Biochemist: The target is a DUF86 domain-containing protein from Rhodospirillales, and the binder is a nanobody, each numbered sequentially along its chain.

The target sequence is MTFKDWRVRIEDMIEAIERIRRYTDGMDERRFVADDRTVDAVIRNLEIVGEAAKRVPSQVAERHPDIPWSRMTEMRNILVHEYHSVDPSIVFDTARRDLPPLLGPLKSLLAEKNGNGNGG

The starting design is DVQLVESGGGLVQPGGSLRLSCAASGFTFSPYSMGWFRQAPGKEREFIGAITAKTGSTFYAVSVKGRFTISRDNSKNTLYLQMNSLRPEDTAVYYCAATSDLLTRKAETFDYWGQGTLVTVSS

In silico complex, binder last:
Amino acid sequence: MTFKDWRVRIEDMIEAIERIRRYTDGMDERRFVADDRTVDAVIRNLEIVGEAAKRVPSQVAERHPDIPWSRMTEMRNILVHEYHSVDPSIVFDTARRDLPPLLGPLKSLLAEKNGNGNGG
Amino acid sequence: DVQLVESGGGLVQPGGSLRLSCAASGFTFSPYSMGWFRQAPGKEREFIGAITAKTGSTFYAVSVKGRFTISRDNSKNTLYLQMNSLRPEDTAVYYCAATSDLLTRKAETFDYWGQGTLVTVSS
């Protein structure tokens, strides 16, 4: 995989975060925790975010320290290995408060045309 | 070295209050979510509560909700636990812990741990 394929990883992250936003739109925590289907769908997309973050080359990740690459990778590891213990109320907080602020930085990163492949 | 050190434990009467502190060194405190756990003799380590890194959202075990309050001061690299209306069943060694991603209430998902401070609630 070349360094230029990392743009697909950024697109995957953006799409997953936007799905999470749509799935939780208009919900409060109590409604979310009671909605097993939505909880499962959100967790699935959090895993996608973390897996995609893991596949971004270190050269790209190091140039953008404002994006928490390693935290998102660790998030995926917890979701996969501890899924029986994942707390839906904490997932809701992650989905509604932690992730949406990442959309701006991720979209800006994706919009960088000529600088994106600086031979990284 | 990453280090978490709890303080403020001691003997207190039922109904009393106590404030625990947890000082962190050897890492940048602010990006970590922080939690409190306790362990009574012969029992498993129990989740008490946690506070998230960025938003400051708090989560509490049912057994302590309304009596305990978690707060953090990132400028001092310090986590606090205010314990009110203490009961004999709150007697335990209290531990602070840190994780990069708060997603569960299980001790196994926390990366760094303090050595603990003893709280005894007794007449």

How does it sit?

Structural biologist: All structures and binding outcomes here are predicted from modelled complexes, not measured. The nanobody meets a mostly helical surface. In its CDR3 loop, Leu103 rests against target Met75, Ile78 and Leu79, while Asp101 and Arg105 form salt bridges with target Arg71 and Asp87. CDR2 lies over target Ile90, Asp93 and Arg97. Each round changes the best binder so far, the parent.

Biochemist: How would you characterise the effect of Leu103 to Phe?

Structural biologist: Unfavourable: predicted binding suffers greatly. Besides its hydrophobic contacts, Leu103 makes a backbone hydrogen bond with target Asp87. The variant has no reliable pose, so I can only infer that a rigid ring fits poorly there.

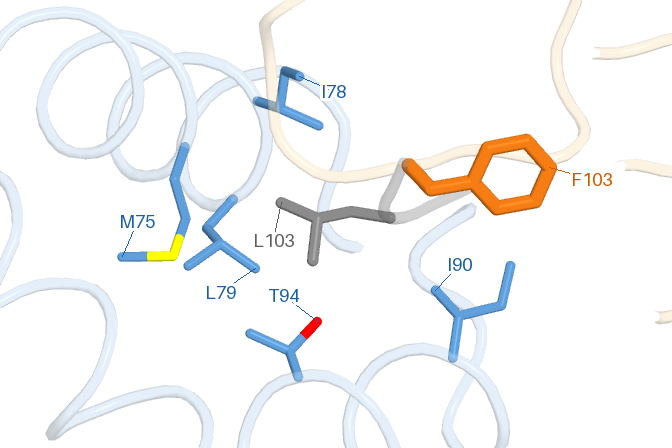
Leu103 to Phe, overlaid on the parent's pose near target Met75, Ile78 and Leu79, with the old side chain gray, the new one orange and target residues blue. Only one of the repeated predictions is pictured each time, with dashes for its possible hydrogen bonds; only those that persist from model to model count as bonds in the text.

Biochemist: What's the likely effect of Leu103 to Trp with Glu108 to Asn?

Structural biologist: A large predicted loss in binding. Glu108 only grazes target Glu82, so I suspect tryptophan's bulk in leucine's place, but there is no dependable complex to inspect.

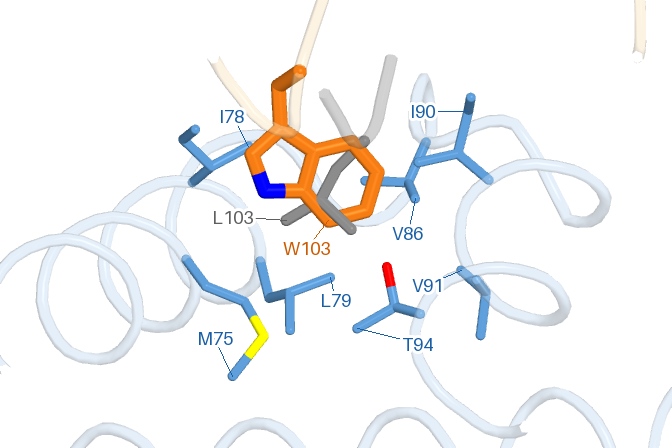
Leu103 to Trp, near target Met75, Ile78, Leu79 and Val91.

Biochemist: What do Thr52 to Arg and Lys106 to Asn do?

Structural biologist: They severely impair predicted binding. In the parent, Thr52 just reaches target Asp93, and Lys106 hydrogen-bonds to target Ser85. Asparagine may be too short for that bond, though the variant's placement is uncertain.

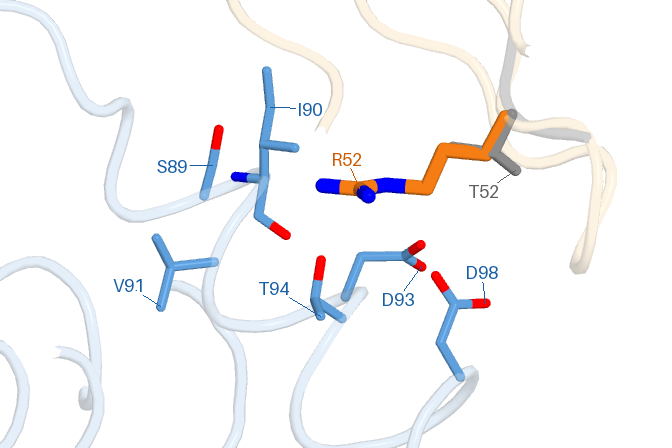
Thr52 to Arg, overlaid near target Asp93, Thr94 and Asp98.

Biochemist: Would you expect Phe59 to Tyr with Arg105 to Tyr to help?

Structural biologist: No, they are expected to hinder engagement badly. Phe59 lies against target Ser89, Ile90 and Asp93, and Arg105 pairs with target Asp87. No convincing pose emerges, perhaps because tyrosine cannot replace that salt bridge.

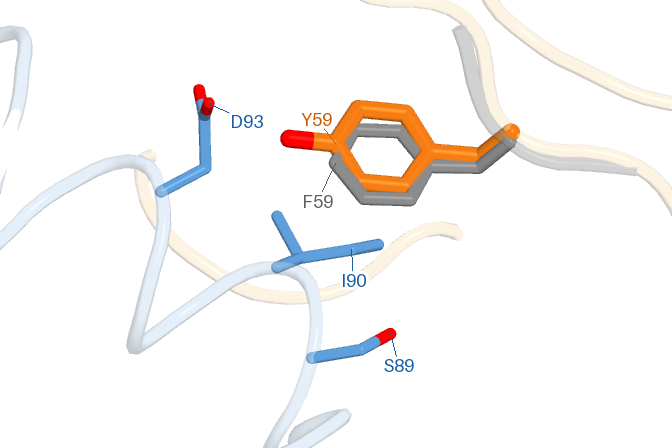
Phe59 to Tyr, overlaid near target Ser89, Ile90 and Asp93.

Biochemist: Could Asp101 to Arg with Leu103 to Pro boost affinity?

Structural biologist: No, predicted binding falls steeply, and the binder finds no settled position. Arginine would put a like charge beside target Arg71, while proline shrinks the hydrophobic contact and constrains the backbone. Either could be responsible.

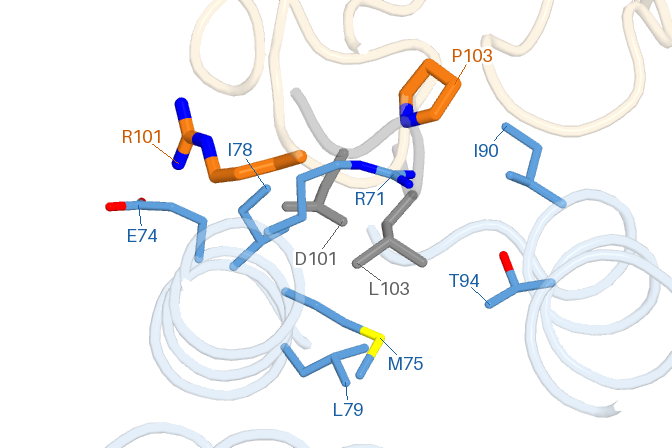
Asp101 to Arg and Leu103 to Pro, overlaid near target Arg71, Met75 and Ile78.

Biochemist: How would you describe Arg105 to Ser with Lys106 to His?

Structural biologist: Very unfavourable for modelled binding. The parent's residues hold a target loop at Asp87 and Ser85. Shorter, largely uncharged replacements may release it, but no trustworthy pose confirms that.

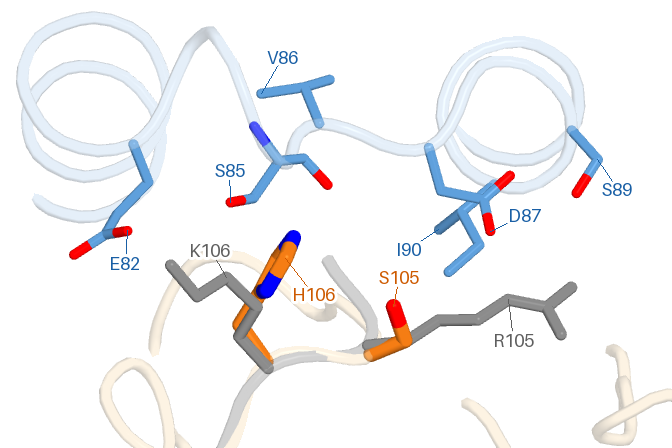
Arg105 to Ser and Lys106 to His, overlaid near target Ser85 and Asp87.

Biochemist: What's likely with Phe59 to Asp and Leu103 to Lys?

Structural biologist: A heavy predicted loss, with no clear binding mode. Both changes put charge against nonpolar target surface, around Ile90 and Ile78 respectively, where shedding water is probably costly.

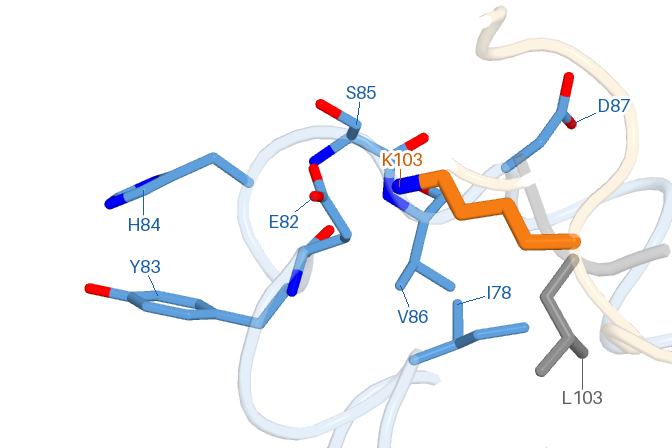
Leu103 to Lys, overlaid near target Ile78, Glu82 and Asp87.

Biochemist: What happens with Thr52 to His and Lys106 to Gln?

Structural biologist: They greatly impair computed binding, leaving the pose unresolved. Again the lysine that bonds to target Ser85 is gone, but its share of the loss cannot be separated from the histidine's.

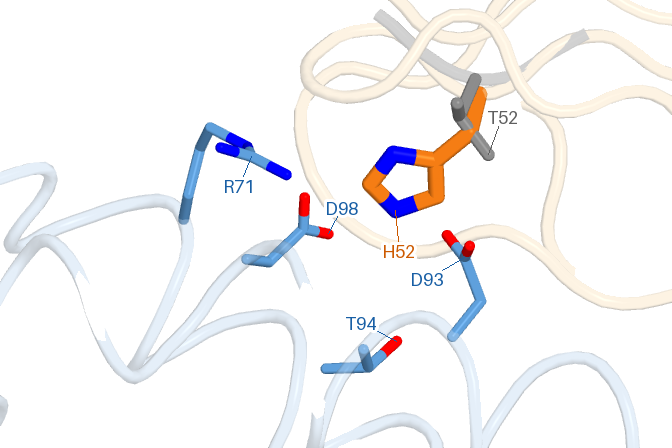
Thr52 to His, overlaid near target Asp93, Thr94 and Asp98.

Biochemist: Should Pro31 to Ala with Leu103 to Ile help?

Structural biologist: No, predicted engagement weakens. Ile103 keeps the backbone bond to target Asp87 and the contact with Ile78, but trades target Met75 and Leu79 for Val91, suggesting that branching matters. In CDR1, Ala31 loses proline's faint contact with target Arg71. Binder Asp101 also comes near the like-charged target Glu74.

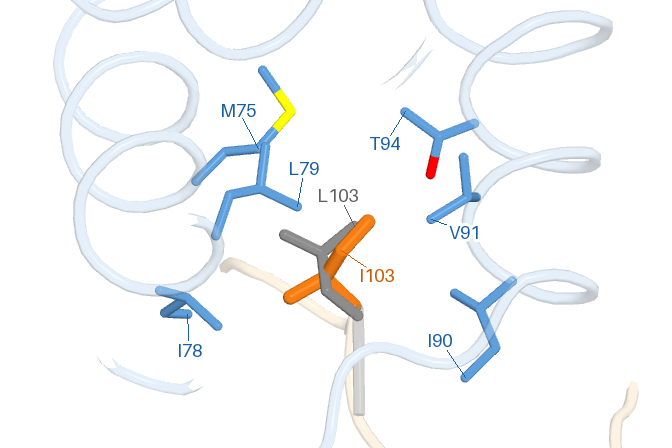
Leu103 to Ile, near target Met75, Ile78, Leu79 and Val91.

Biochemist: Could Phe59 to Tyr with Arg105 to Asn strengthen binding?

Structural biologist: No, it is predicted to drop sharply, without a credible pose. Asparagine cannot form the salt bridge to target Asp87, though the added hydroxyl at binder position 59 could also contribute.

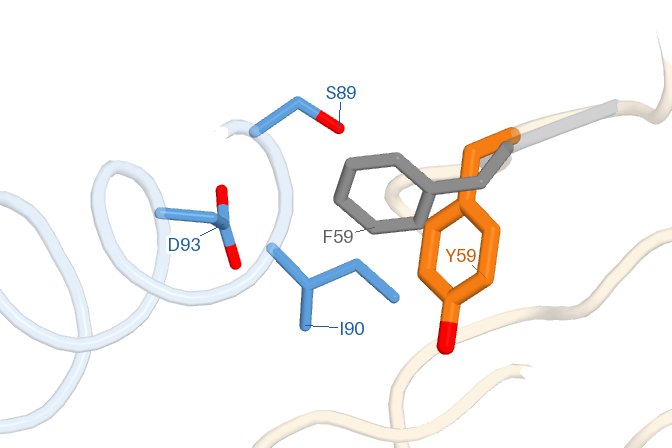
Phe59 to Tyr, overlaid beside target Ser89, Ile90 and Asp93.

Biochemist: How would you characterise Pro31 to Asp with Ser100 to Gln?

Structural biologist: Favourable: predicted binding improves, and this becomes the parent. Gln100 retains serine's backbone hydrogen bond to target Arg71 and, being longer, also leans against that residue. Asp31 makes no lasting contact. The extra packing is a plausible cause, although the changes come together.

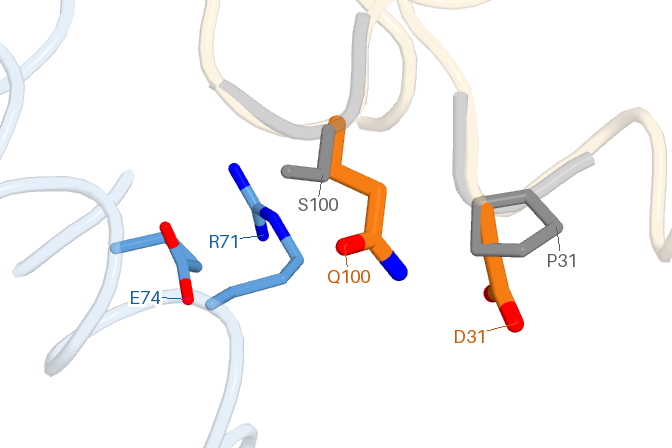
Ser100 to Gln and Pro31 to Asp, with target Arg71 and Glu74.

Biochemist: What's the likely effect of Leu103 to Ser with Arg105 to Tyr?

Structural biologist: A large loss in predicted binding. The variant cannot be placed reliably, possibly because it gives up both leucine's hydrophobic bulk and the charge that pairs with target Asp87.

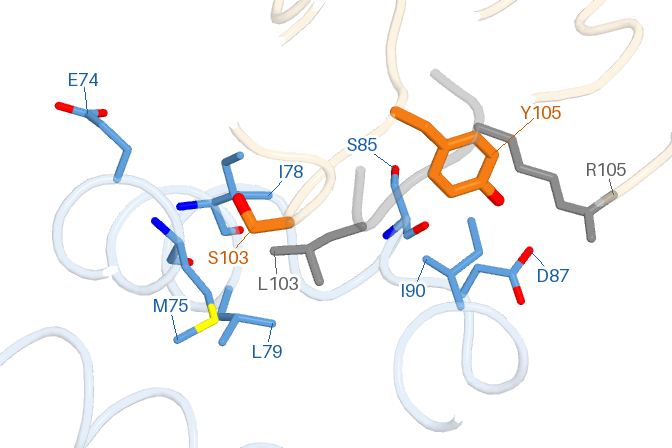
Leu103 to Ser and Arg105 to Tyr, overlaid near target Met75, Ile78 and Asp87.

Biochemist: What do Thr52 to Lys and Asp111 to Tyr do?

Structural biologist: They enhance predicted binding, and both carry forward. Where threonine hardly reaches target Asp93, Lys52 forms salt bridges with target Asp93 and Asp98 and a hydrogen bond with Thr94. A long, positive side chain seems to suit this acidic patch, though binder Gln100 loses its backbone bond to target Arg71. Binder position 111 has no steady contact before or after, but an indirect contribution remains possible.

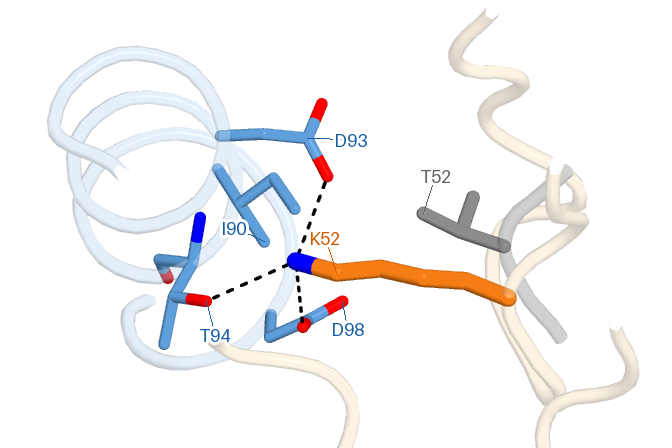
Thr52 to Lys, near target Asp93, Thr94 and Asp98.

Biochemist: Would you expect Gln100 to Tyr with Leu103 to Asn to help?

Structural biologist: No, modelled engagement is far poorer. Tyr100 exchanges glutamine's contact with target Glu74 for Ser70 and Arg71, with a backbone bond to the latter. Asn103 keeps the backbone bond to target Asp87 and adds a hydrogen bond to Thr94, but the hydrophobic packing disappears, as does binder Asp101's salt bridge. Those losses seem to outweigh the new bonds.

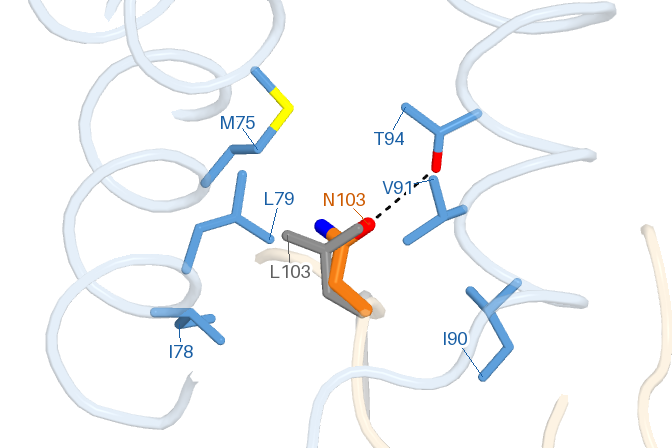
Leu103 to Asn, near target Met75, Ile78, Leu79 and Thr94.

Biochemist: Could Asp101 to Phe boost affinity?

Structural biologist: Yes, predicted binding rises, making this the parent. Phe101 gives up the salt bridge to target Arg71 but still lies against Arg71 and Met75, and now reaches target Thr94. Binder Gln100 regains its backbone bond to target Arg71. Filling this space apparently matters more than pairing the charge.

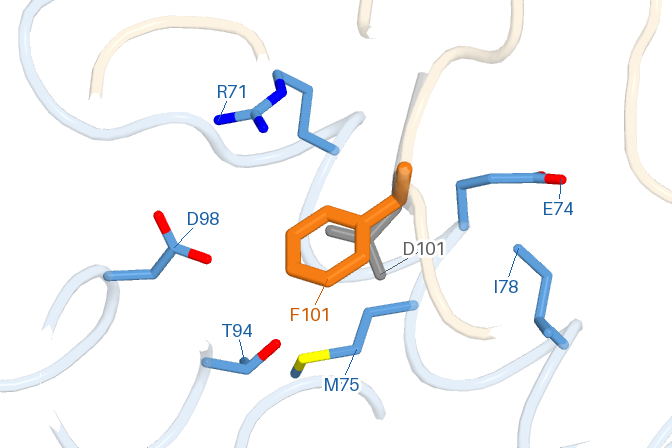
Asp101 to Phe, near target Arg71, Met75 and Thr94.

Biochemist: How would you describe Lys52 to Ser with Leu103 to Pro?

Structural biologist: Unfavourable: computed binding suffers severely, and no firm pose remains. Serine cannot make lysine's salt bridges to target Asp93 and Asp98, and proline may distort the backbone that meets target Asp87.

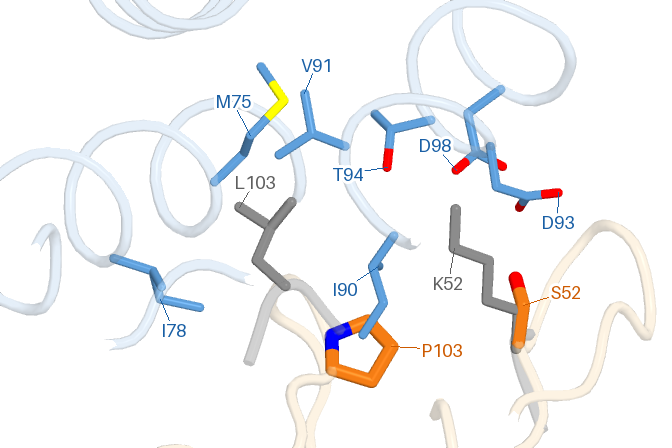
Lys52 to Ser and Leu103 to Pro, overlaid near target Met75, Ile78, Asp93 and Asp98.

Biochemist: What's likely with Leu103 to Val and Thr104 to Trp?

Structural biologist: A major predicted loss. Valine may fall short of leucine's partners, and tryptophan may crowd target Ser85 and Val86, where threonine sits. The pose is too uncertain to tell.

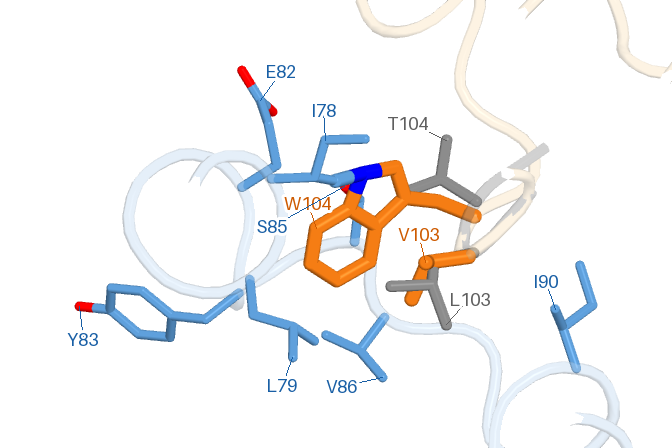
Leu103 to Val and Thr104 to Trp, near target Ile78, Leu79, Ser85 and Val86.

Biochemist: What do Phe101 to Tyr and Leu103 to Ile do?

Structural biologist: They impair predicted binding, so the parent stays. Tyr101 keeps target Arg71 and Met75 but loses Thr94. Ile103 gains target Ile90 and Val91 but again loses Met75. Binder Arg105 adds a hydrogen bond to target Ser89, apparently too little to compensate.

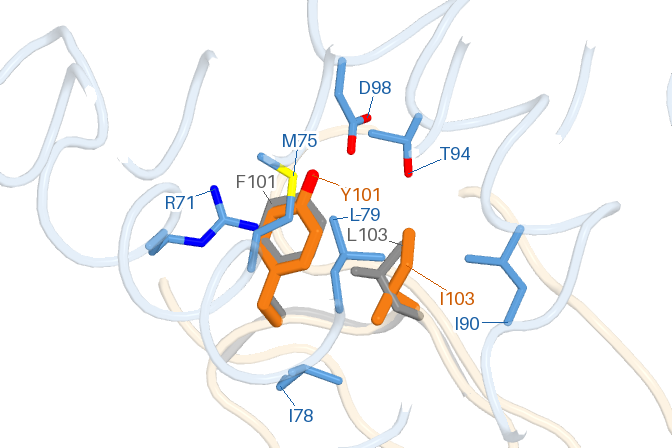
Phe101 to Tyr and Leu103 to Ile, near target Arg71, Met75, Ile78 and Thr94.

Biochemist: Which design ranks best overall?

Structural biologist: The one carrying Pro31 to Asp, Thr52 to Lys, Ser100 to Gln, Asp101 to Phe and Asp111 to Tyr. It is predicted to bind far better than the start, with a confidently modelled interface.

Its sequence is DVQLVESGGGLVQPGGSLRLSCAASGFTFSDYSMGWFRQAPGKEREFIGAIKAKTGSTFYAVSVKGRFTISRDNSKNTLYLQMNSLRPEDTAVYYCAATQFLLTRKAETFYYWGQGTLVTVSS

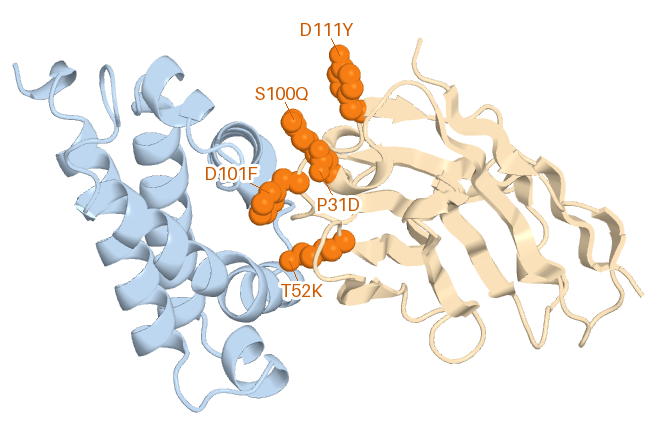
The whole final complex, with the target pale blue, the binder pale orange and side chains that differ from the start as orange spheres.

Biochemist: So what does this target want from a binder?

Structural biologist: The predictions favor a hydrophobic centre in CDR3: Leu103 against target Met75, Ile78 and Leu79, with its backbone bonded to Asp87, and Phe101 against target Arg71, Met75 and Thr94. Around it, they favor positive side chains facing acidic ones, with Lys52 at target Asp93 and Asp98, and Arg105 at target Asp87. Binder Gln100, Phe59, Thr104 and Lys106 add contacts with target Arg71, Ile90, Val86 and Ser85 respectively. Support for these surrounding positions comes from paired changes, so it is less certain.

Above all, the predictions argue against replacing binder Leu103, since variants with an aromatic, smaller, polar or differently branched residue there all fare worse, though only phenylalanine is tried alone. They also disfavor the variants that remove the positive charge at binder position 105 or 106.